The starting design was an 87-residue helical minibinder directed at an HPr family phosphocarrier protein from Pectinatus. All structures and binding effects described here came from computation, not measurement.

Target sequence: MITRRMTIENPLGLHAAYAARLAAFARKSGSSIFLRKKGKKLARAADMVAVLGMLVRAGDELEILVDGLDEIEDMQKFMELIISLDR

Starting design: SLKEKLKLAKEHMKEAERIIGDRSKTIKKLMKFVMKDMVAGQRLSEEQFEIVKDYMREQAGGRLSDEEIDQLINLLKDLQERLSKIP

Co-folded model of the target and the binder:
């Protein structure tokens, strides 16, 4: 299991369209993908309602946890997806 | 005005709650999150609506029919279209 952190810069934060794309990626991934905002419990990235309920806003640090045989590659792909969506 | 957009979203949410009834708190939360984001200016693509629909089907676990899920997606699409016409 590996962990990375990044800051969300999108002015609308981690909104529904954003969470939808993350959930679609996580559902197809061979790895388990989790998200956490500091002081909150883990949310499975595939669970849109759990992710939206974290209320991640612009400027918040998002912790990403990936666990699987291909976790390094899946983390890289997931972070690239976030970067492309965070505009 | 924001007041007009919020009133429109509330009307759509009331219809969504009527369709869902007591059969899924998760899908009610999803509808609220998506509608709130739409009022804030988020727009979903057709691909993103399909992702939301697939999530709804999974969460419903057969408690809502495909027709009822289609009605909920159509409510979201209608809200998005009508919001685009408010300055």

The binder met the target with its second and third helices and the loop between them. On helix 2, Thr26, Lys29 and Leu30 gathered around target Val49, Phe33 covered target Leu52 and Gly53, and Val34 and Asp37 met target Ala16. From the loop, Gln42 hydrogen-bonded to target His15 and Leu44 rested on target Ala17.

On helix 3, Gln48 lay against target Ala17 and Arg21, Ile51 against target Ala20 and Ala24, and Val52 and Tyr55 against target Met48. Binder Glu47 and Glu58 formed salt bridges with target Arg21 and Arg27, respectively.

## Step 1: p.Asp37His + p.Gln42Ile + p.Glu47Gly

These substitutions replaced three polar binder residues: Asp37, hydrogen-bonded to the backbone of target Ala16; Gln42, bonded to target His15; and Glu47, paired with target Arg21. Together they were predicted to weaken binding greatly relative to the start. No reliable pose emerged, but giving up three polar interactions at once was a plausible cause.

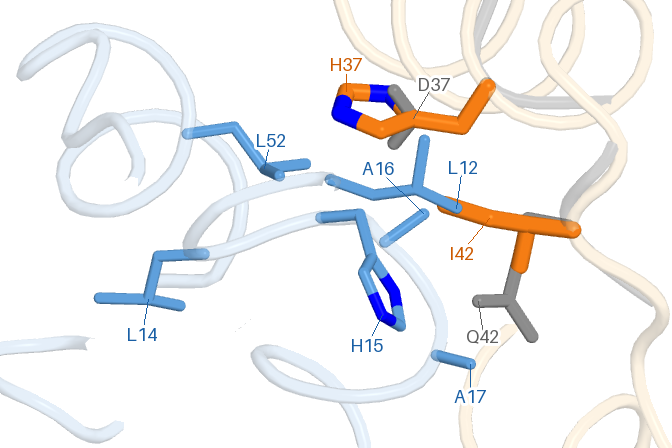
Binder p.Asp37His + p.Gln42Ile overlaid on the earlier pose near target His15, Ala16 and Ala17, with old side chains gray, new ones orange and target residues blue. Each close-up shows one of several predicted models, with close polar atoms joined by dashes; the text follows the consensus of the predictions, so the two can differ.

## Step 2: p.Asp37Val + p.Gln42Phe + p.Glu47Asp

The same partners of target Ala16, His15 and Arg21 changed, this time with an acid retained at binder position 47. Predicted binding was again far weaker than at the start, and the binder could not be placed with confidence. Valine and phenylalanine side chains cannot supply the original hydrogen bonds, which may explain the loss.

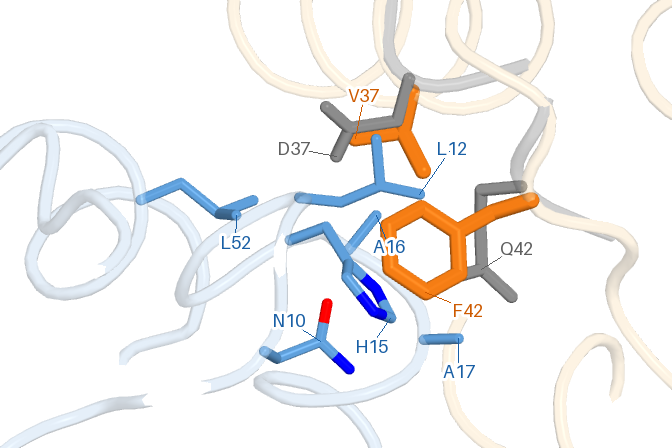
Binder p.Asp37Val + p.Gln42Phe overlaid on the earlier pose near target His15, Ala16 and Ala17.

## Step 3: p.Gln42Asp + p.Tyr55Ile

In the loop, Gln42 had touched target His15 and Ala17. On helix 3, Tyr55 had spanned target Asp47, Met48 and Val49, hydrogen-bonding to the aspartate and the valine backbone. The pair was predicted to strengthen binding, and the variant became the best design so far.

Asp42 kept the bond to target His15 and added bonds to the backbone of target Ala16 and Ala17. A carboxylate suits the exposed amides near the start of a helix, a likely source of the gain. Ile55 settled against target Arg27 and Met48, while binder Leu30 reached target Met48 and binder Gln59 bonded to target Asp47. Neither substitution was tested alone.

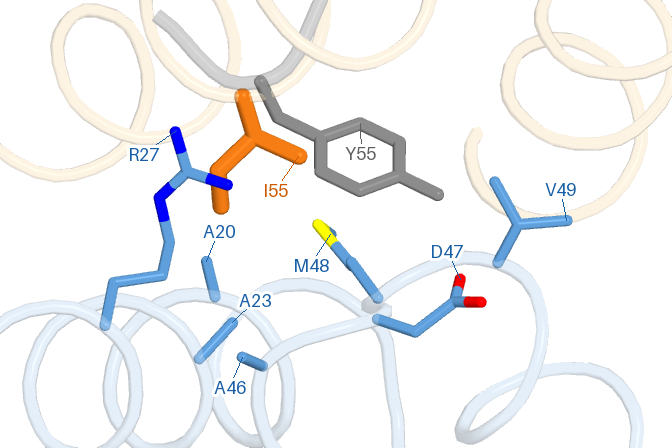
Binder p.Tyr55Ile with target Arg27, Asp47, Met48 and Val49.

## Step 4: p.Leu30Trp + p.Phe33Ile

On helix 2, Leu30 had covered target Met48 and Val49, and Phe33 target Leu52 and Gly53. Replacing both was predicted to weaken binding sharply against the best design so far. The pose was uncertain; tryptophan may have been too bulky, or the beta-branched isoleucine poorly shaped for this surface.

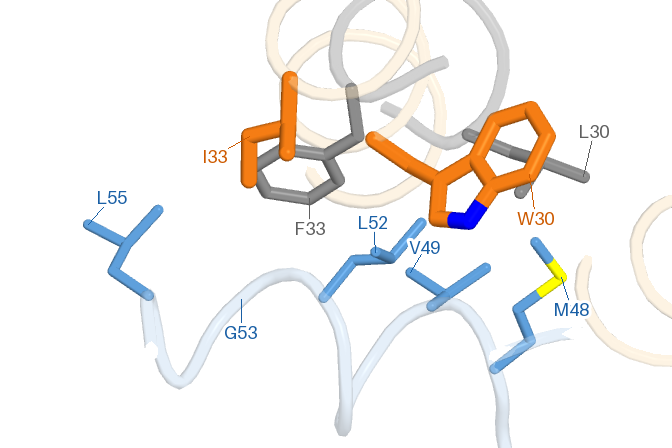
Binder p.Leu30Trp + p.Phe33Ile with target Met48, Val49, Leu52 and Gly53.

## Step 5: p.Ala40Pro + p.Val52Ala

Ala40, at the end of helix 2, had only grazed target Leu12, whereas Val52 on helix 3 had pressed against target Met48. A large weakening of binding was predicted, with no dependable pose. Proline could have distorted the approach to the loop, and alanine offered the methionine less nonpolar surface.

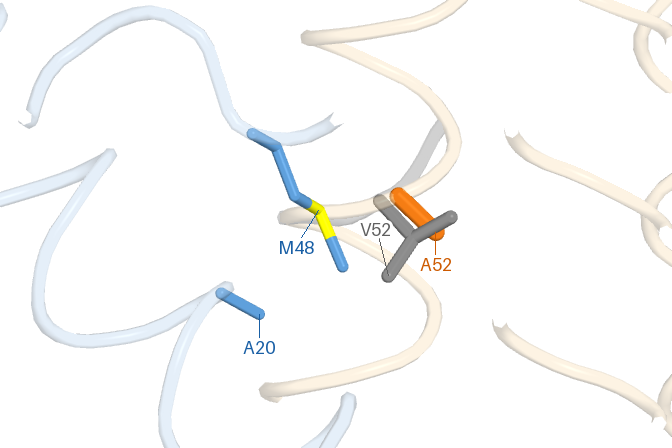
Binder p.Val52Ala overlaid on the earlier pose beside target Ala20 and Met48.

## Step 6: p.Asp42Glu + p.Gln59Arg

Binder Asp42 had bonded to target His15 and the neighbouring backbone, and Gln59 on helix 3 to target Asp47. The longer side chains were predicted to weaken binding severely, and the arrangement of the complex was unresolved. Glutamate may have overshot the backbone amides, while arginine could have been repelled by target Arg27.

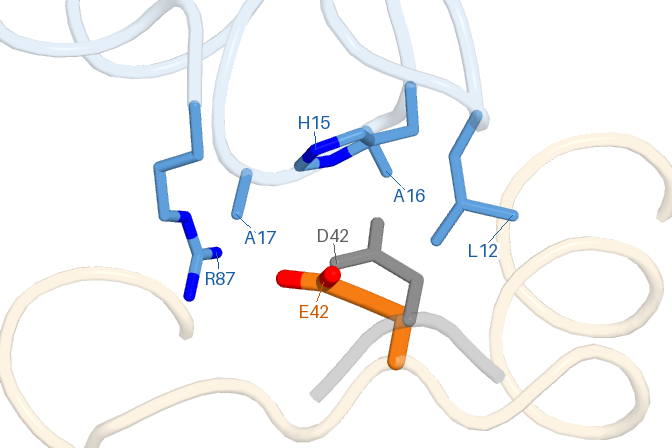
Binder p.Asp42Glu with target His15, Ala16 and Ala17.

## Step 7: p.Leu30Ile + p.Val52Ser

Binder Leu30 and Val52 had approached target Met48 from separate helices, with the leucine also touching target Val49. Modelled binding weakened greatly. There was no trustworthy pose to inspect, but reshaping one side chain and making the other small and polar probably left the methionine poorly covered.

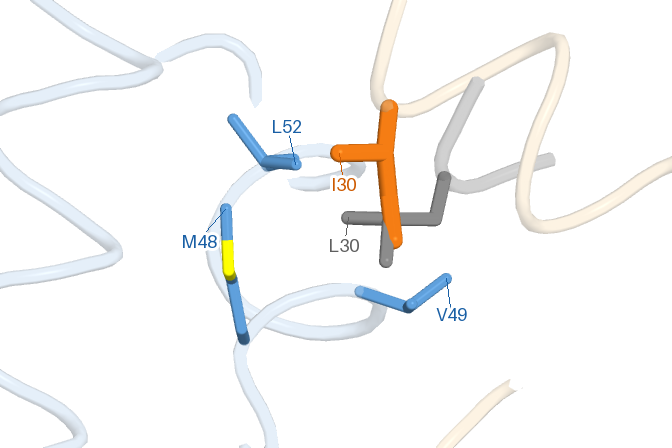
Binder p.Leu30Ile with target Met48, Val49 and Leu52.

## Step 8: p.Phe33Val + p.Gln59Arg

Binder Phe33 had lain across target Leu52 and Gly53, and binder Gln59 had bonded to target Asp47. This combination was predicted to weaken binding by a wide margin, leaving the placement unclear. Valine's short reach and low helix propensity may have contributed, as may the arginine shared with step 6.

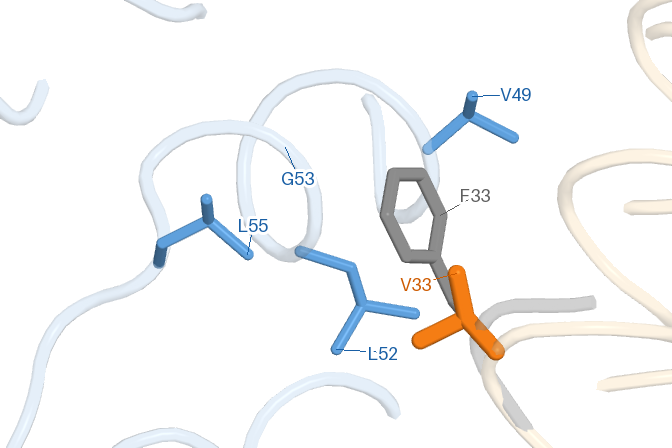
Binder p.Phe33Val with target Val49, Leu52 and Gly53.

## Step 9: p.Asp37Glu + p.Arg43Gln

Binder Asp37 had sat against target His15 and Ala16, while Arg43 in the loop had merely brushed target Ala17. The prediction was much weaker binding, without a settled pose. Space near the target backbone may have been too tight for glutamate, although an effect of the loop substitution could not be excluded.

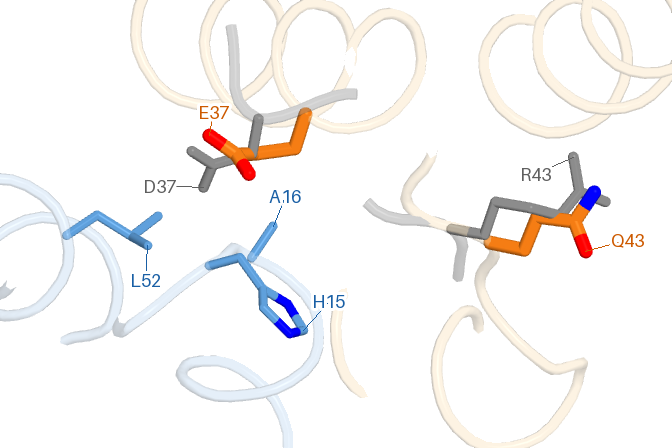
Binder p.Asp37Glu + p.Arg43Gln with target His15, Ala16 and Leu52.

## Step 10: p.Lys29Phe + p.Glu58Asp

Lys29 on helix 2 had leaned on target Val49, and Glu58 on helix 3 had paired with target Arg27. These substitutions were predicted to weaken binding. Phe29 scarcely reached the valine, and Asp58 touched the arginine without forming a salt bridge. Both sites seemed better served by the original long, flexible side chains.

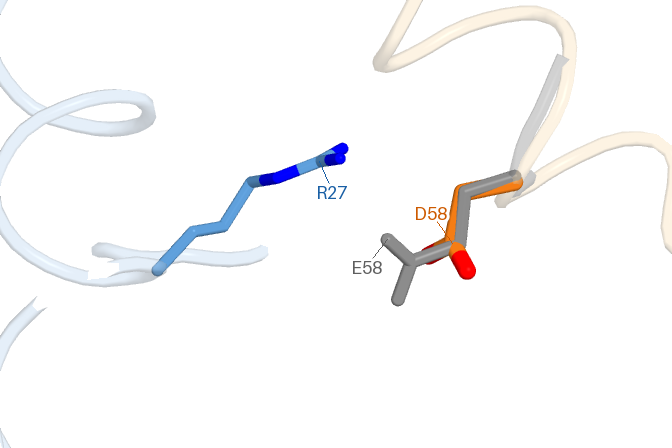
Binder p.Glu58Asp with target Arg27.

## Step 11: p.Thr26Lys + p.Gln59Asp

Binder Thr26 had contacted target Val49, and binder Gln59 had hydrogen-bonded to target Asp47. Introducing the two charges was predicted to strengthen binding, and both were carried forward on top of step 3.

Lys26 kept the valine contact and formed a salt bridge with target Asp47. Asp59 paired with target Arg27, although it also sat near the like charge of target Asp47. The new attractions apparently outweighed that repulsion, but their separate contributions were unknown.

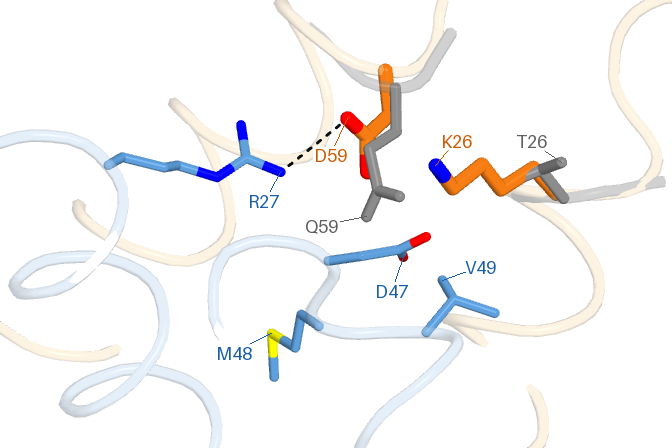
Binder p.Thr26Lys + p.Gln59Asp with target Arg27, Asp47 and Val49.

## Step 12: p.Asp37Ser + p.Gln48Glu + p.Val52Phe

Binder Asp37 had touched target His15 and Ala16. On helix 3, Gln48 had met target Ala17 and Arg21, and Val52 had met target Met48. Predicted binding strengthened, making this the best design so far.

Ser37 preserved the bond to the backbone of target Ala16 with a smaller side chain, Glu48 added a salt bridge with target Arg21, and Phe52 stayed on target Met48. Elsewhere, binder Ile55 gained target Ala20, binder Ile51 lost target Ala24, and binder Asp59 was no longer close to target Asp47. Better charge matching probably helped, though no single substitution could be credited.

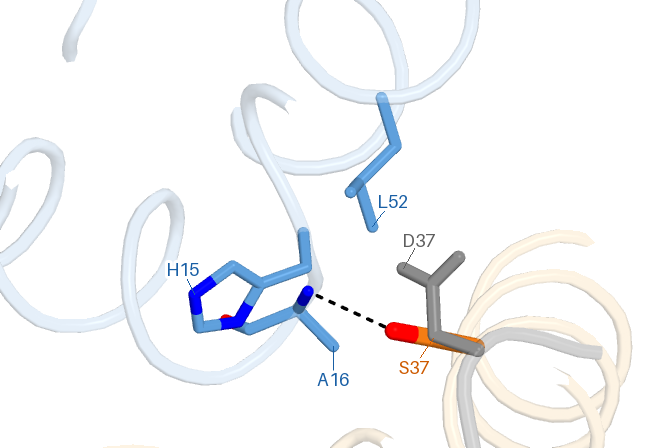
Binder p.Asp37Ser with target His15, Ala16 and Leu52.

## Step 13: p.Asp42Asn + p.Glu48Lys + p.Asp59Phe

Three binder acids were replaced: Asp42, which had held target His15 and the adjacent backbone, and Glu48 and Asp59, the partners of target Arg21 and Arg27. Binding was predicted to weaken drastically, and no credible pose was found. Lost charge complementarity was the likely reason, especially with a lysine placed where it could repel target Arg21.

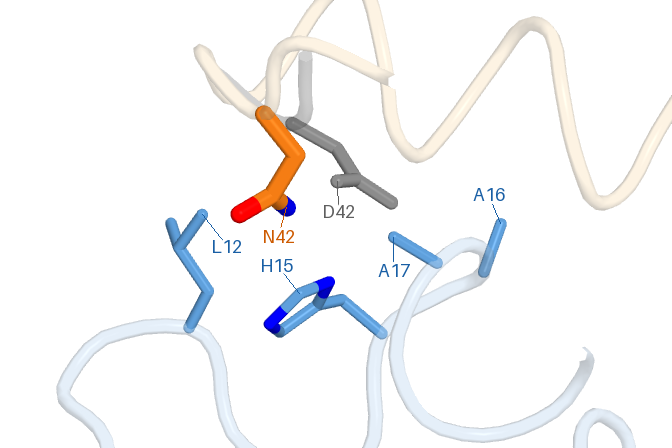
Binder p.Asp42Asn overlaid on the earlier pose near target His15, Ala16 and Ala17.

## Step 14: p.Ala9Lys + p.Phe33Leu

Ala9 on helix 1 had made no lasting target contact, while binder Phe33 had covered target Leu52 and Gly53. Predicted binding was essentially unchanged, and the substitutions were not kept. Lys9 also found no steady partner, and Leu33 contacted target Val49 and Leu52. An aromatic ring therefore seemed unnecessary at binder position 33 if leucine supplied the nonpolar surface.

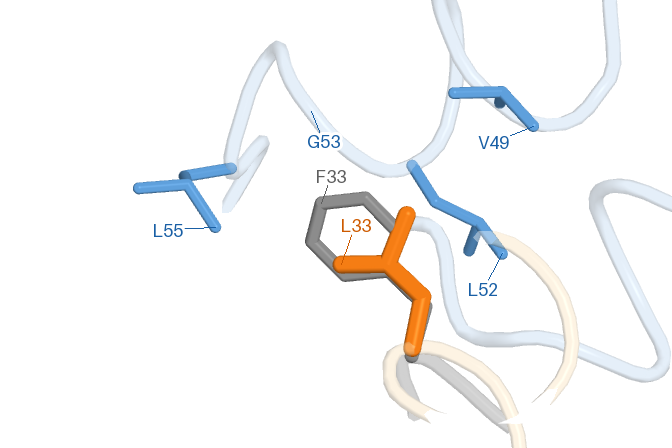
Binder p.Phe33Leu with target Val49, Leu52 and Gly53.

## Step 15: p.Lys26Leu + p.Leu44Ser

Binder Lys26 had engaged target Asp47 and Val49, and Leu44 in the loop had covered target Ala17. Exchanging them was predicted to weaken binding greatly. The pose was too uncertain to read, but leucine could not retain the salt bridge, and serine probably gave up the loop's nonpolar contact.

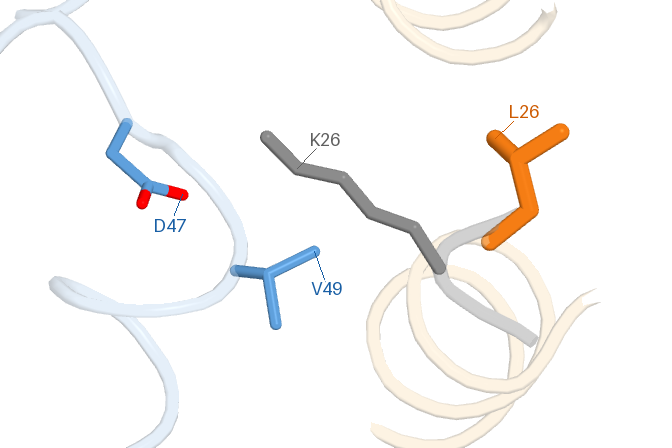
Binder p.Lys26Leu overlaid on the earlier pose beside target Asp47 and Val49.

## Step 16: p.Gly41Leu + p.Phe52Trp + p.Ile55Tyr

Gly41 in the loop had skimmed target Leu12. Binder Phe52 and Ile55 had shared target Met48, with the isoleucine also reaching target Ala20 and Arg27. Enlarging all three was predicted to weaken binding severely.

Leu41 remained marginal, Trp52 spread over target Ala16, Ala20, Met48 and Leu52, and Tyr55 bonded to the backbone of target Met48. However, binder Leu30 lost that methionine, binder Ser37 no longer nestled against target Ala16, and binder Asp59 lost its salt bridge. The added bulk may have wedged neighbouring contacts apart, or the loop may have needed glycine's flexibility.

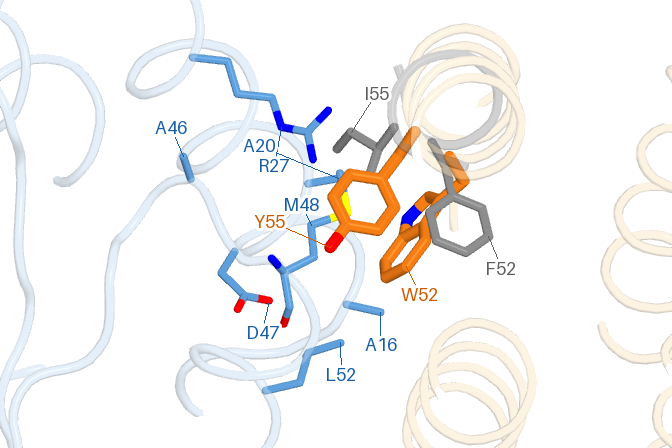
Binder p.Phe52Trp + p.Ile55Tyr with target Ala16, Ala20, Arg27, Met48 and Leu52.

## Step 17: p.Leu30Gln + p.Glu47Ala

Binder Leu30 had rested on target Met48 and Val49, and binder Glu47 had paired with target Arg21. Weaker binding was predicted. Gln30 retained only the valine, and Ala47 hardly reached the arginine. Binder Phe33 picked up target Val49, but binder Lys26 lost both its partners and binder Ile55 lost target Met48. The cost probably reflected missing salt bridges together with looser packing around the methionine.

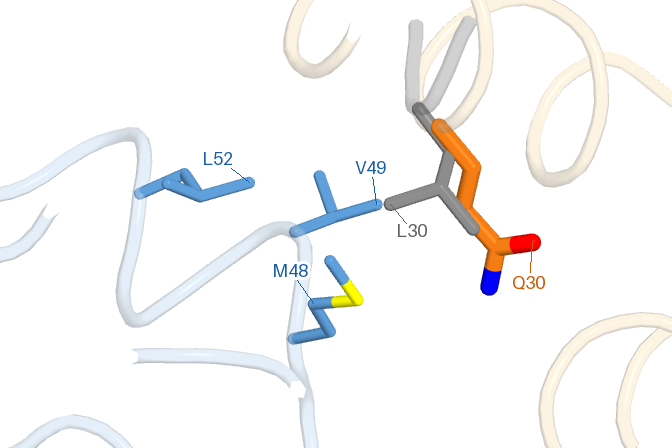
Binder p.Leu30Gln with target Met48, Val49 and Leu52.

## Step 18: p.Ile55Glu + p.Asp59Tyr

On helix 3, Ile55 had touched target Ala20, Arg27 and Met48, and Asp59 had paired with that arginine. The substitutions were predicted to weaken binding sharply.

Glu55 took over the salt bridge but lay close to target Asp47, while Tyr59 bonded to that aspartate and the backbone of target Val49. Binder Ile51 and Phe52 gained contacts with target alanines, and binder Lys26 left target Val49. Placing an acid against target Met48 and near a like charge may have cost more than the new contacts returned.

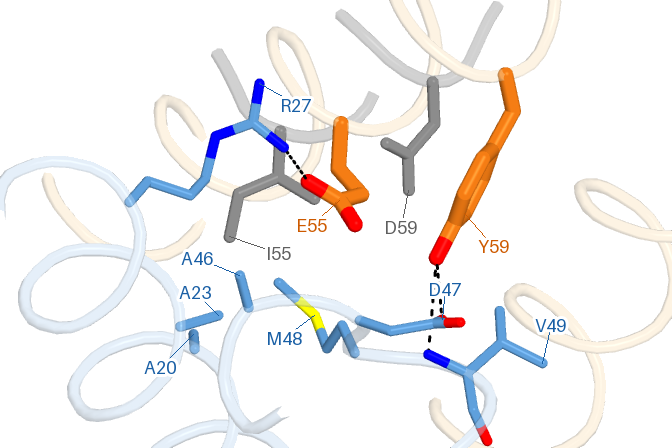
Binder p.Ile55Glu + p.Asp59Tyr with target Arg27, Asp47, Met48 and Val49.

## Step 19: p.Phe33Ala + p.Ser45Ala

Binder Phe33 had spanned target Leu52 and Gly53, whereas Ser45 in the loop had made only glancing contact with target Arg21. The two alanines were predicted to weaken binding. Ala33 kept only target Leu52, Ala45 had no steady partner, and binder Lys26 lost target Asp47 and Val49. A larger side chain at position 33 may have helped seat helix 2, though the contacts did not explain the distant loss.

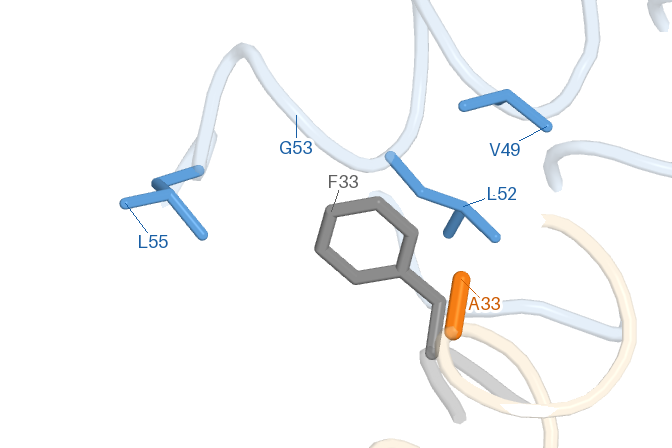
Binder p.Phe33Ala with target Val49, Leu52 and Gly53.

## The resulting design

The best design overall came from step 12 and was predicted to bind far more strongly than the start. It carried p.Thr26Lys + p.Asp37Ser + p.Gln42Asp + p.Gln48Glu + p.Val52Phe + p.Tyr55Ile + p.Gln59Asp, accumulated in steps 3, 11 and 12, and its interface was modelled with confidence.

Final design: SLKEKLKLAKEHMKEAERIIGDRSKKIKKLMKFVMKSMVAGDRLSEEEFEIFKDIMREDAGGRLSDEEIDQLINLLKDLQERLSKIP

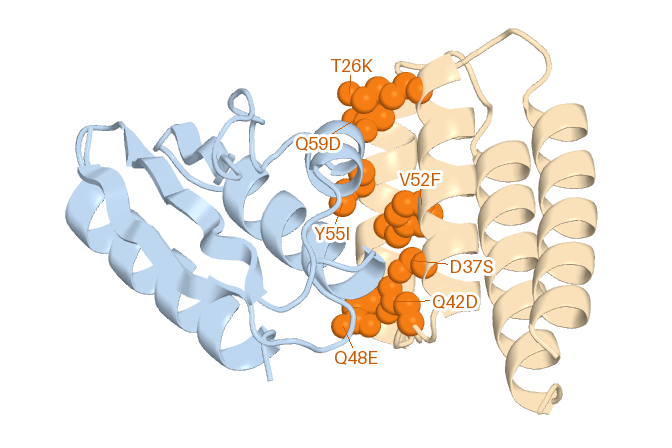
The whole final complex, with the target pale blue, the binder pale orange and side chains that differ from the start as orange spheres.

## What this target wants

Because substitutions always came in groups, preferences at single positions remain inferences. The predictions favored a nonpolar centre over target Met48, Val49 and Leu52, supplied by binder Leu30, phenylalanine or leucine at 33, Phe52 and Ile55. Binder Val34, Leu44 and Ile51 extended that surface over target Ala16, Ala17 and Ala20.

Around target His15 and the adjacent backbone, they favored short hydrogen-bonding side chains, namely binder Ser37 and Asp42. At the edges they favored complementary charges: binder Glu47 and Glu48 for target Arg21, binder Glu58 and Asp59 for target Arg27, and binder Lys26 for target Asp47.

The predictions disfavored binders with longer or nonpolar side chains at 37 and 42, small or polar residues in the nonpolar centre, or tryptophan at 30 or 52. They also went against beta-branched residues at 30 or 33, positive charges at 48 or 59, and extra contacts gained at the expense of existing packing and salt bridges.